Mutating a minibinder against a DUF5655 domain-containing protein

Target, DUF5655 domain-containing protein: MSIEELMFFQGMPQMLPIYTTLLEQLTRRHPDITVKVSKTQISLRNRYVFAAVSLPWRKVKGWPTEYLLLTFGLSHHREHPRIVQAVEPYPNRWTHHVLLTHPNQVDQTILDWVEEAYQFALVK

Starting minibinder: ESFPFKLVRFLEKNVSLLAKKTGKSEKEIEDLINQVIIFITLNPFPIEVEFEDKEGVTDETIDAYIRKRNLKEVKKIIGVDLSGYDVDNN

All structures and binding outcomes here were predicted by computation, and none was measured in an experiment.

1. The first step was E12K+L42F+Y65F. Binder Glu12 formed a salt bridge with target Arg58, Leu42 nestled among target Trp63, Leu69, Val84, Gln85 and His97, and Tyr65 grazed target Pro89 and Tyr90. The combination was predicted to be harmful, so the starting design remained the parent. No reliable binding pose emerged, leaving the cause open.

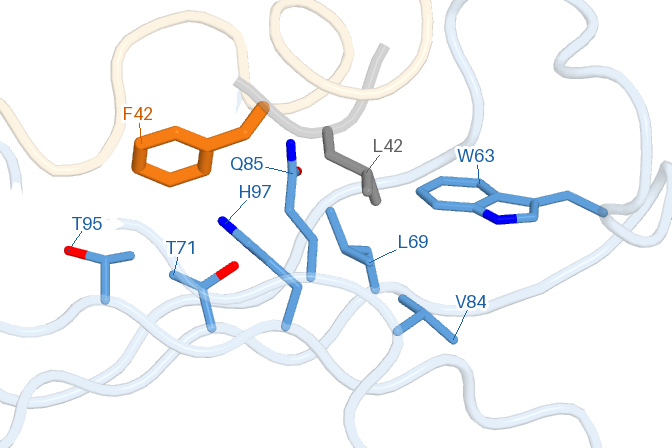
L42F near target Trp63, Leu69 and His97, with the old side chain gray, the new one orange and target residues blue. Dashes in these pictures mark polar contacts in a single prediction; the discussion ignores those that don't recur across predictions.

2. P46N+V49A changed the binder's second helix. Pro46 brushed target Gln41, while binder Val49 rested on the target's own Val49 and made a backbone hydrogen bond to target Lys124. The pair was predicted to be very helpful and became the parent. In a shifted pose, Asn46 met target Pro89 and hydrogen-bonded to Thr95, Ala49 kept only faint contact, and binder Asn34 bonded to the backbone of target Lys61. Replacing a helix-straining proline with a polar amide may have helped, though neither mutation was tested alone.

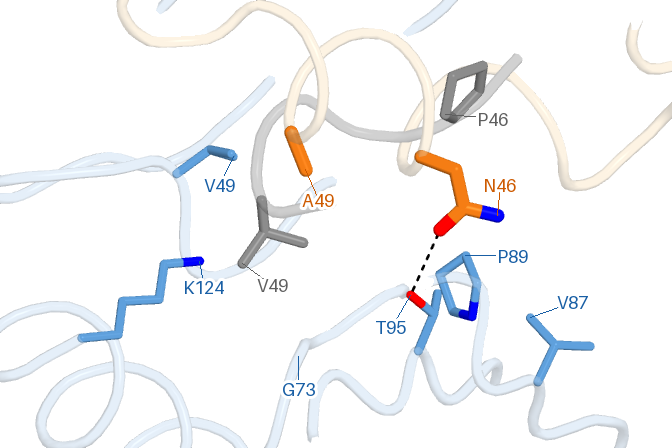
P46N+V49A with target Val49, Pro89, Thr95 and Lys124.

3. Next came L42I+E52K, on the same helix. Leu42 touched target Trp63, Leu69, Gln85 and His97, and Glu52 lay against target Tyr48. Predicted to be harmful, the pair was dropped. Lys52 kept its neighbor, but Ile42 touched only target Val87 and His97, suggesting that isoleucine's branching fitted this pocket less well.

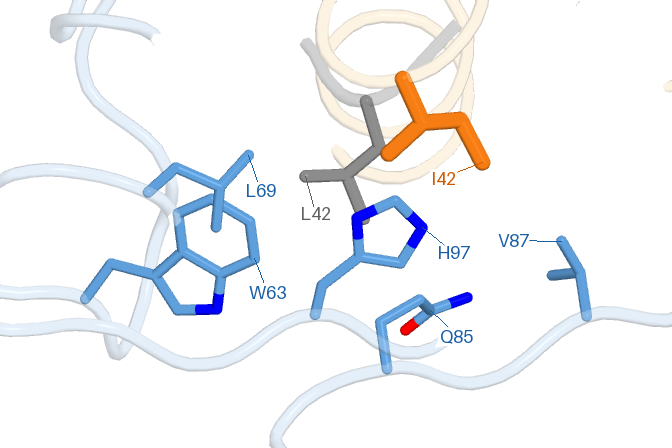
L42I among target Trp63, Leu69, Val87 and His97.

4. V8A trimmed a valine in the binder's first helix that leaned on target Arg58. This was predicted to be very harmful, and the variant could not be placed with confidence. Valine's extra carbons probably supported packing against the arginine's long side chain, or helped hold the helix in position.

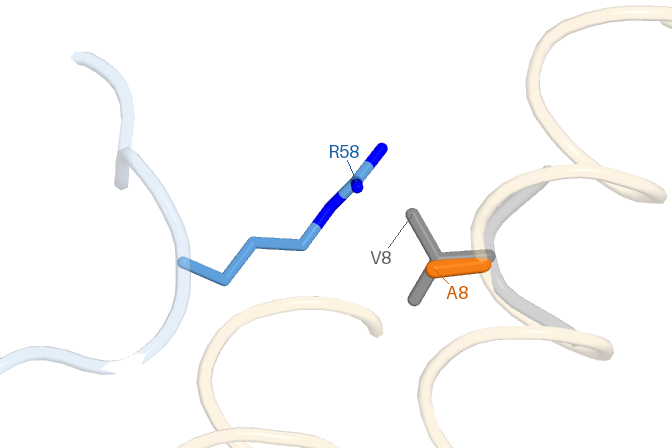
V8A laid onto the parent's pose beside target Arg58.

5. I38A+F45W+E52D altered the second helix. Ile38 touched target Val60 and Trp63, Phe45 covered target Val49, Phe50, Ala51, Ala52, Thr71 and Thr95, and Glu52 met target Tyr48. The prediction was that this step was very harmful. The pose moved, Trp45 lay against target Thr40 and Gln41, and binder Asn46 lost its hydrogen bond to target Thr95. Ala38 kept the same neighbors and Asp52 gained a salt bridge to target Lys124, but the lost aromatic packing may have mattered more.

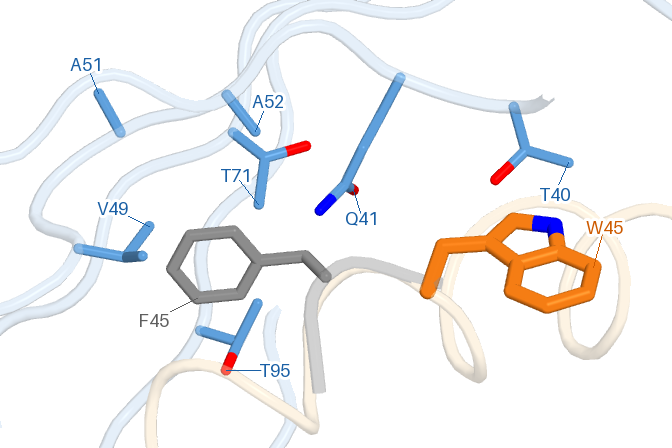
F45W with target Thr40, Gln41, Val49 and Thr71.

6. In P4A+V8G, both first-helix residues became smaller. Pro4 had skimmed target Trp57, and Val8 had rested on target Arg58. The pair was predicted to be very harmful and gave no dependable pose. Glycine offers no side chain and tends to loosen helices, which fits a need for valine here, although P4A may have contributed.

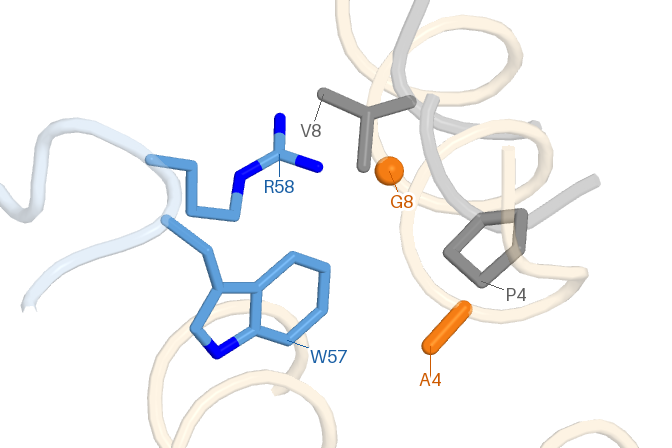
P4A+V8G beside target Trp57 and Arg58.

7. V8E+I38Y+E48T followed. Val8 contacted target Arg58, Ile38 sat on target Val60 and Trp63, and Glu48 paired with target Lys36 while hydrogen-bonding to Gln41 and Ser43. Together the mutations were predicted to be very harmful. There was no trustworthy pose to inspect, but disturbing two nonpolar contacts and a polar network at once offered several possible causes.

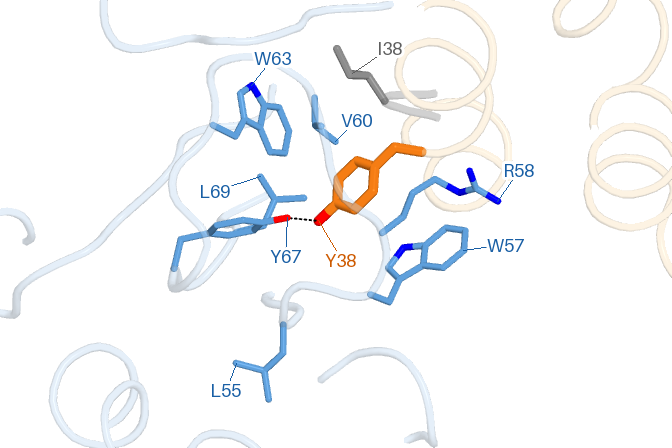
I38Y near target Trp57, Val60, Trp63 and Tyr67.

8. P44D replaced a second-helix proline that touched target Thr40. It was predicted to be helpful and was carried forward. Asp44 had no stable target contact, but binder Asn34 now reached target Val60, and binder Thr41 reached target Trp63. The benefit seemed indirect, perhaps because the helix settled better without proline.

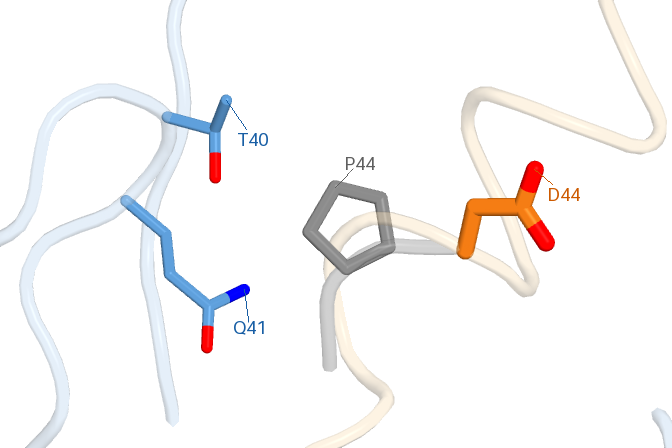
P44D next to target Thr40 and Gln41.

9. E12K+E50Q exchanged two acidic residues. Glu12 paired with target Arg58, and Glu50 met target Tyr90 through packing and a backbone hydrogen bond. The step was predicted to be harmless but no improvement, so the parent stayed. Lys12 lost steady contact, Gln50 hydrogen-bonded to target Tyr90, and binder Phe5 picked up target Arg58. The salt bridge thus looked dispensable, at least in this setting.

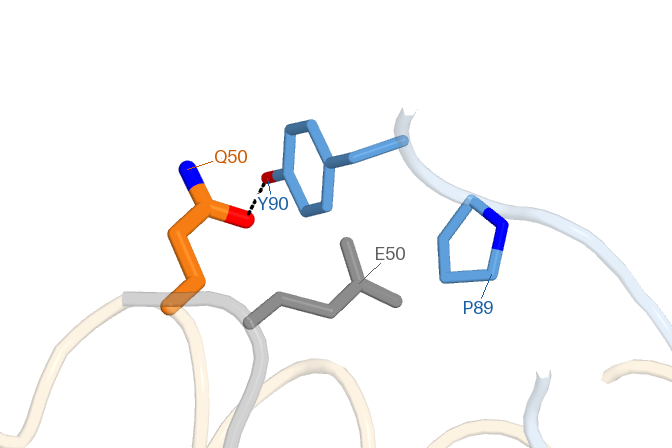
E50Q beside target Pro89 and Tyr90.

10. E48Y put an aromatic ring where a second-helix glutamate formed a salt bridge with target Lys36. The swap was predicted to be harmful. Tyr48 lay against target Ser38 and Gln41, while binder Phe45 lost its backbone bond to target Gln41 and binder Glu52 let go of target Tyr48 and Val49. This polar patch apparently preferred a negative charge to added bulk.

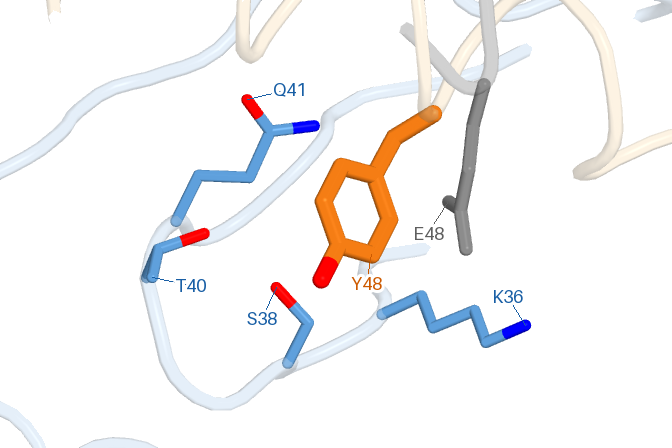
E48Y with target Lys36, Ser38 and Gln41.

11. T41S removed a methyl group from Thr41, a second-helix residue that hydrogen-bonded to target Trp57 and pressed against Trp63. This small change was predicted to be very harmful. Ser41 preserved the hydrogen bond but lost target Trp63, implying that threonine's nonpolar part did important work.

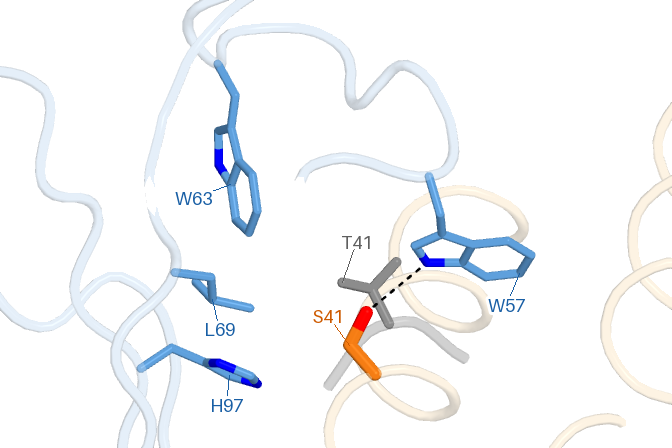
T41S near target Trp57 and Trp63.

12. The next step was F45L+E52H. In this parent, Phe45 touched target Thr40 and Trp57 and made a backbone bond to Gln41, while Glu52 engaged target Arg45, Tyr48 and the Val49 backbone. The outcome was predicted to be harmful. Leu45 retained only target Thr40, and His52 simply rested on target Val49. Losing either the phenyl ring or the salt bridge to target Arg45 could account for it.

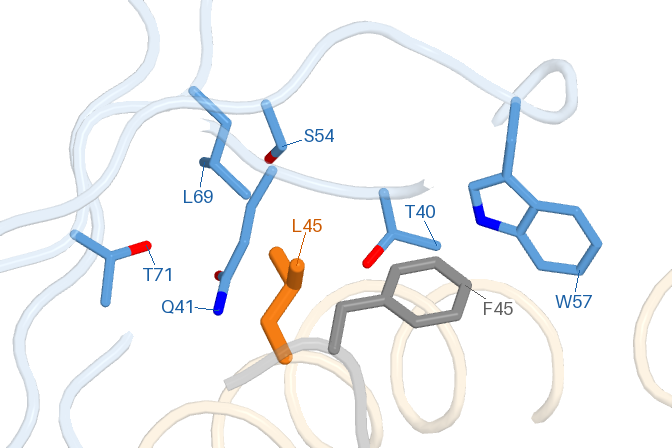
F45L with target Thr40, Gln41 and Trp57.

13. T41Y placed a large ring at the threonine that contacted target Trp57 and Trp63. It was predicted to be harmful. Tyr41 touched both tryptophans and hydrogen-bonded to target Tyr67 and the Leu55 backbone, while binder Val8 lost target Trp57. These richer contacts did not readily explain the result, though the ring may have disturbed nearby packing.

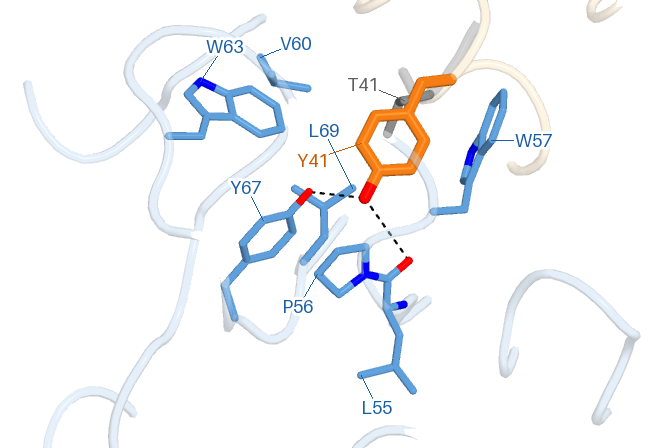
T41Y among target Leu55, Trp57, Trp63 and Tyr67.

14. F45W+N46G+D53T spanned the second helix and the following loop. Phe45 contacted target Thr40, Gln41 and Trp57, Asn46 lightly met target Gln41, Thr71 and Thr95, and Asp53 grazed target Tyr48. The set was predicted to be very harmful. Trp45 spread over the target's strands without the backbone bond to Gln41, Gly46 made no lasting contact, and Thr53 leaned on target Tyr48. An oversized ring or a glycine-weakened helix might have been responsible.

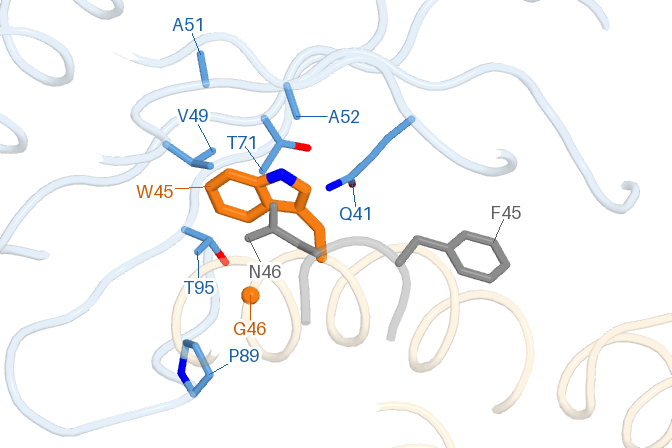
F45W+N46G with target Gln41, Ala51, Thr71 and Thr95.

15. S2M+A49E+E50A came next. Ser2, in the binder's opening loop, had no steady partner, Ala49 brushed target Val49, and Glu50 lay against target Tyr90. Predicted to be helpful, this variant became the parent. Met2 reached target Lys39 and Thr40, Glu49 formed salt bridges with target Arg93 and Lys124, and Ala50 only skimmed target Tyr90. Added packing and charge pairing were both plausible contributors, but their effects were not separated.

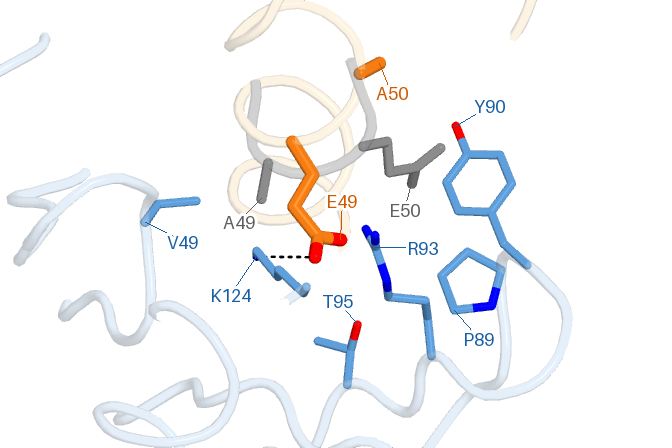
A49E+E50A near target Tyr90, Arg93 and Lys124.

16. In P4M+N43D+N70K, the outgoing Pro4 had faint contact with target Trp57, while Asn43 in the second helix and Asn70 in the third had no consistent partners. The trio was predicted to be helpful and was kept. Met4 settled against target Thr40 and Trp57, whereas Asp43 and Lys70 stayed unengaged. Methionine's flexible, nonpolar reach was the most visible explanation, although the others could have acted through the fold or overall charge.

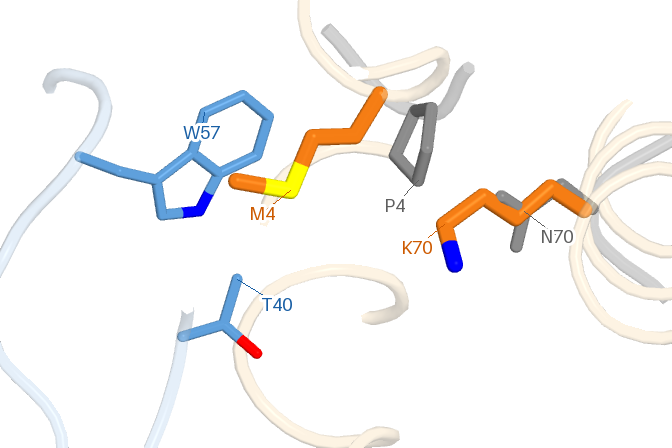
P4M+N70K, shown with target Thr40 and Trp57.

17. I38H introduced a polar ring where isoleucine lay on target Val60 and Trp63. The mutation was predicted to be harmful. His38 kept those neighbors and hydrogen-bonded to target Gln85, but binder Asp31 and Asn34 lost their salt bridge and hydrogen bond to target Lys61. Accommodating histidine may have loosened the helix's hold on that loop.

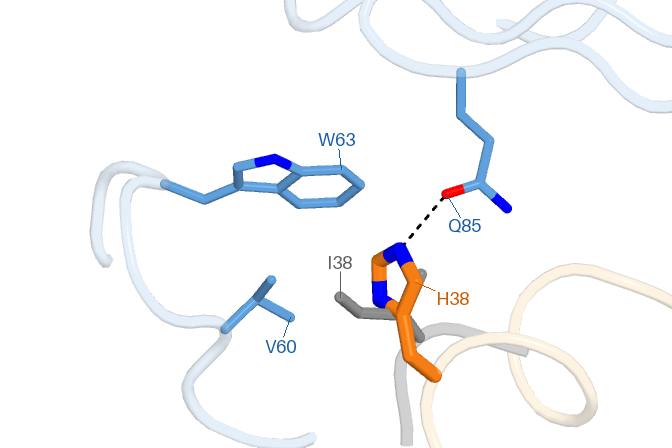
I38H beside target Val60, Trp63 and Gln85.

18. E49V restored the original valine in place of the glutamate that bridged to target Arg93 and Lys124. It was predicted to be harmless, with no clear gain, and the parent was retained. Binder Val49 touched target Tyr90, and binder Asn46 gained a backbone bond to that tyrosine. Either these contacts compensated or the salt bridges had contributed little.

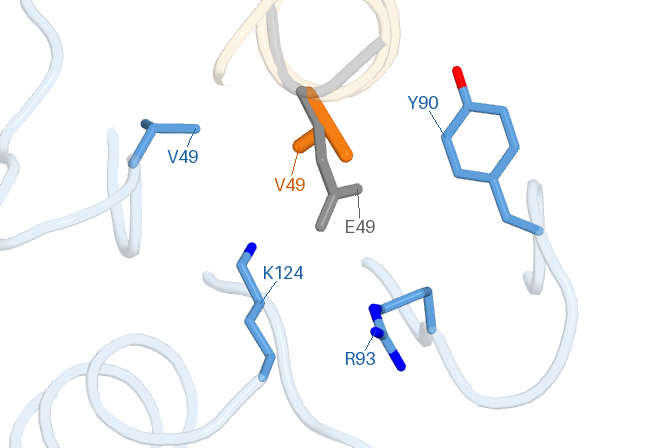
E49V with target Val49, Tyr90, Arg93 and Lys124.

The best design came from step 16 and was predicted to bind far better than the start, with a confidently modelled interface. Relative to the start, it carried S2M+P4M+N43D+P44D+P46N+V49E+E50A+N70K.

Final sequence: EMFMFKLVRFLEKNVSLLAKKTGKSEKEIEDLINQVIIFITLDDFNIEEAFEDKEGVTDETIDAYIRKRKLKEVKKIIGVDLSGYDVDNN

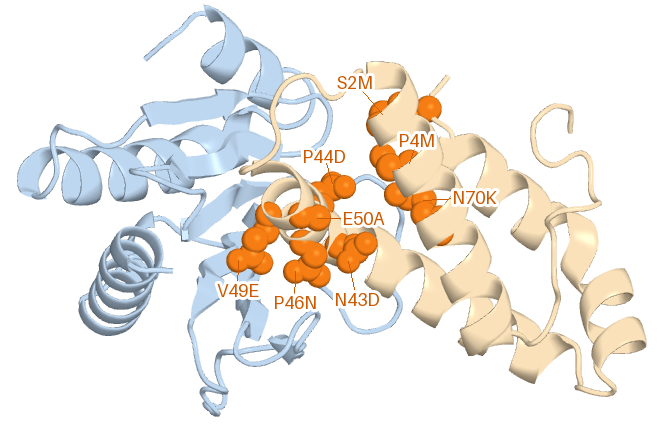
The final complex, with the target pale blue, the binder pale orange and side chains that differ from the start as orange spheres.

For this target, the predictions favored closely fitted, mostly nonpolar side chains along the loop from Trp57 to Trp63. Binder Met4, Phe5, Val8, Ile37 and Ile40 gathered around target Trp57, while binder Ile38 and Leu42 covered target Trp63. Single mutations made the clearest case for valine at binder position 8, isoleucine at 38 and threonine at 41, which supplied both a hydrogen bond and compact packing.

Across the target's strands, the predictions favored phenylalanine at binder position 45, an acid at 48 near target Lys36 and Arg45, and aspartate and asparagine in place of the prolines at 44 and 46. The evidence for positions 45 and 46 came only from combined mutations. Binder positions 12, 49 and 50 appeared more tolerant, so their charges seemed less essential.

The predictions argued against shrinking binder Val8 or Thr41, against histidine at 38 or tyrosine at 41 or 48, and more tentatively against replacing Leu42 or Phe45. Extra contacts alone were a poor guide, since several variants gained hydrogen bonds and were still predicted to bind worse.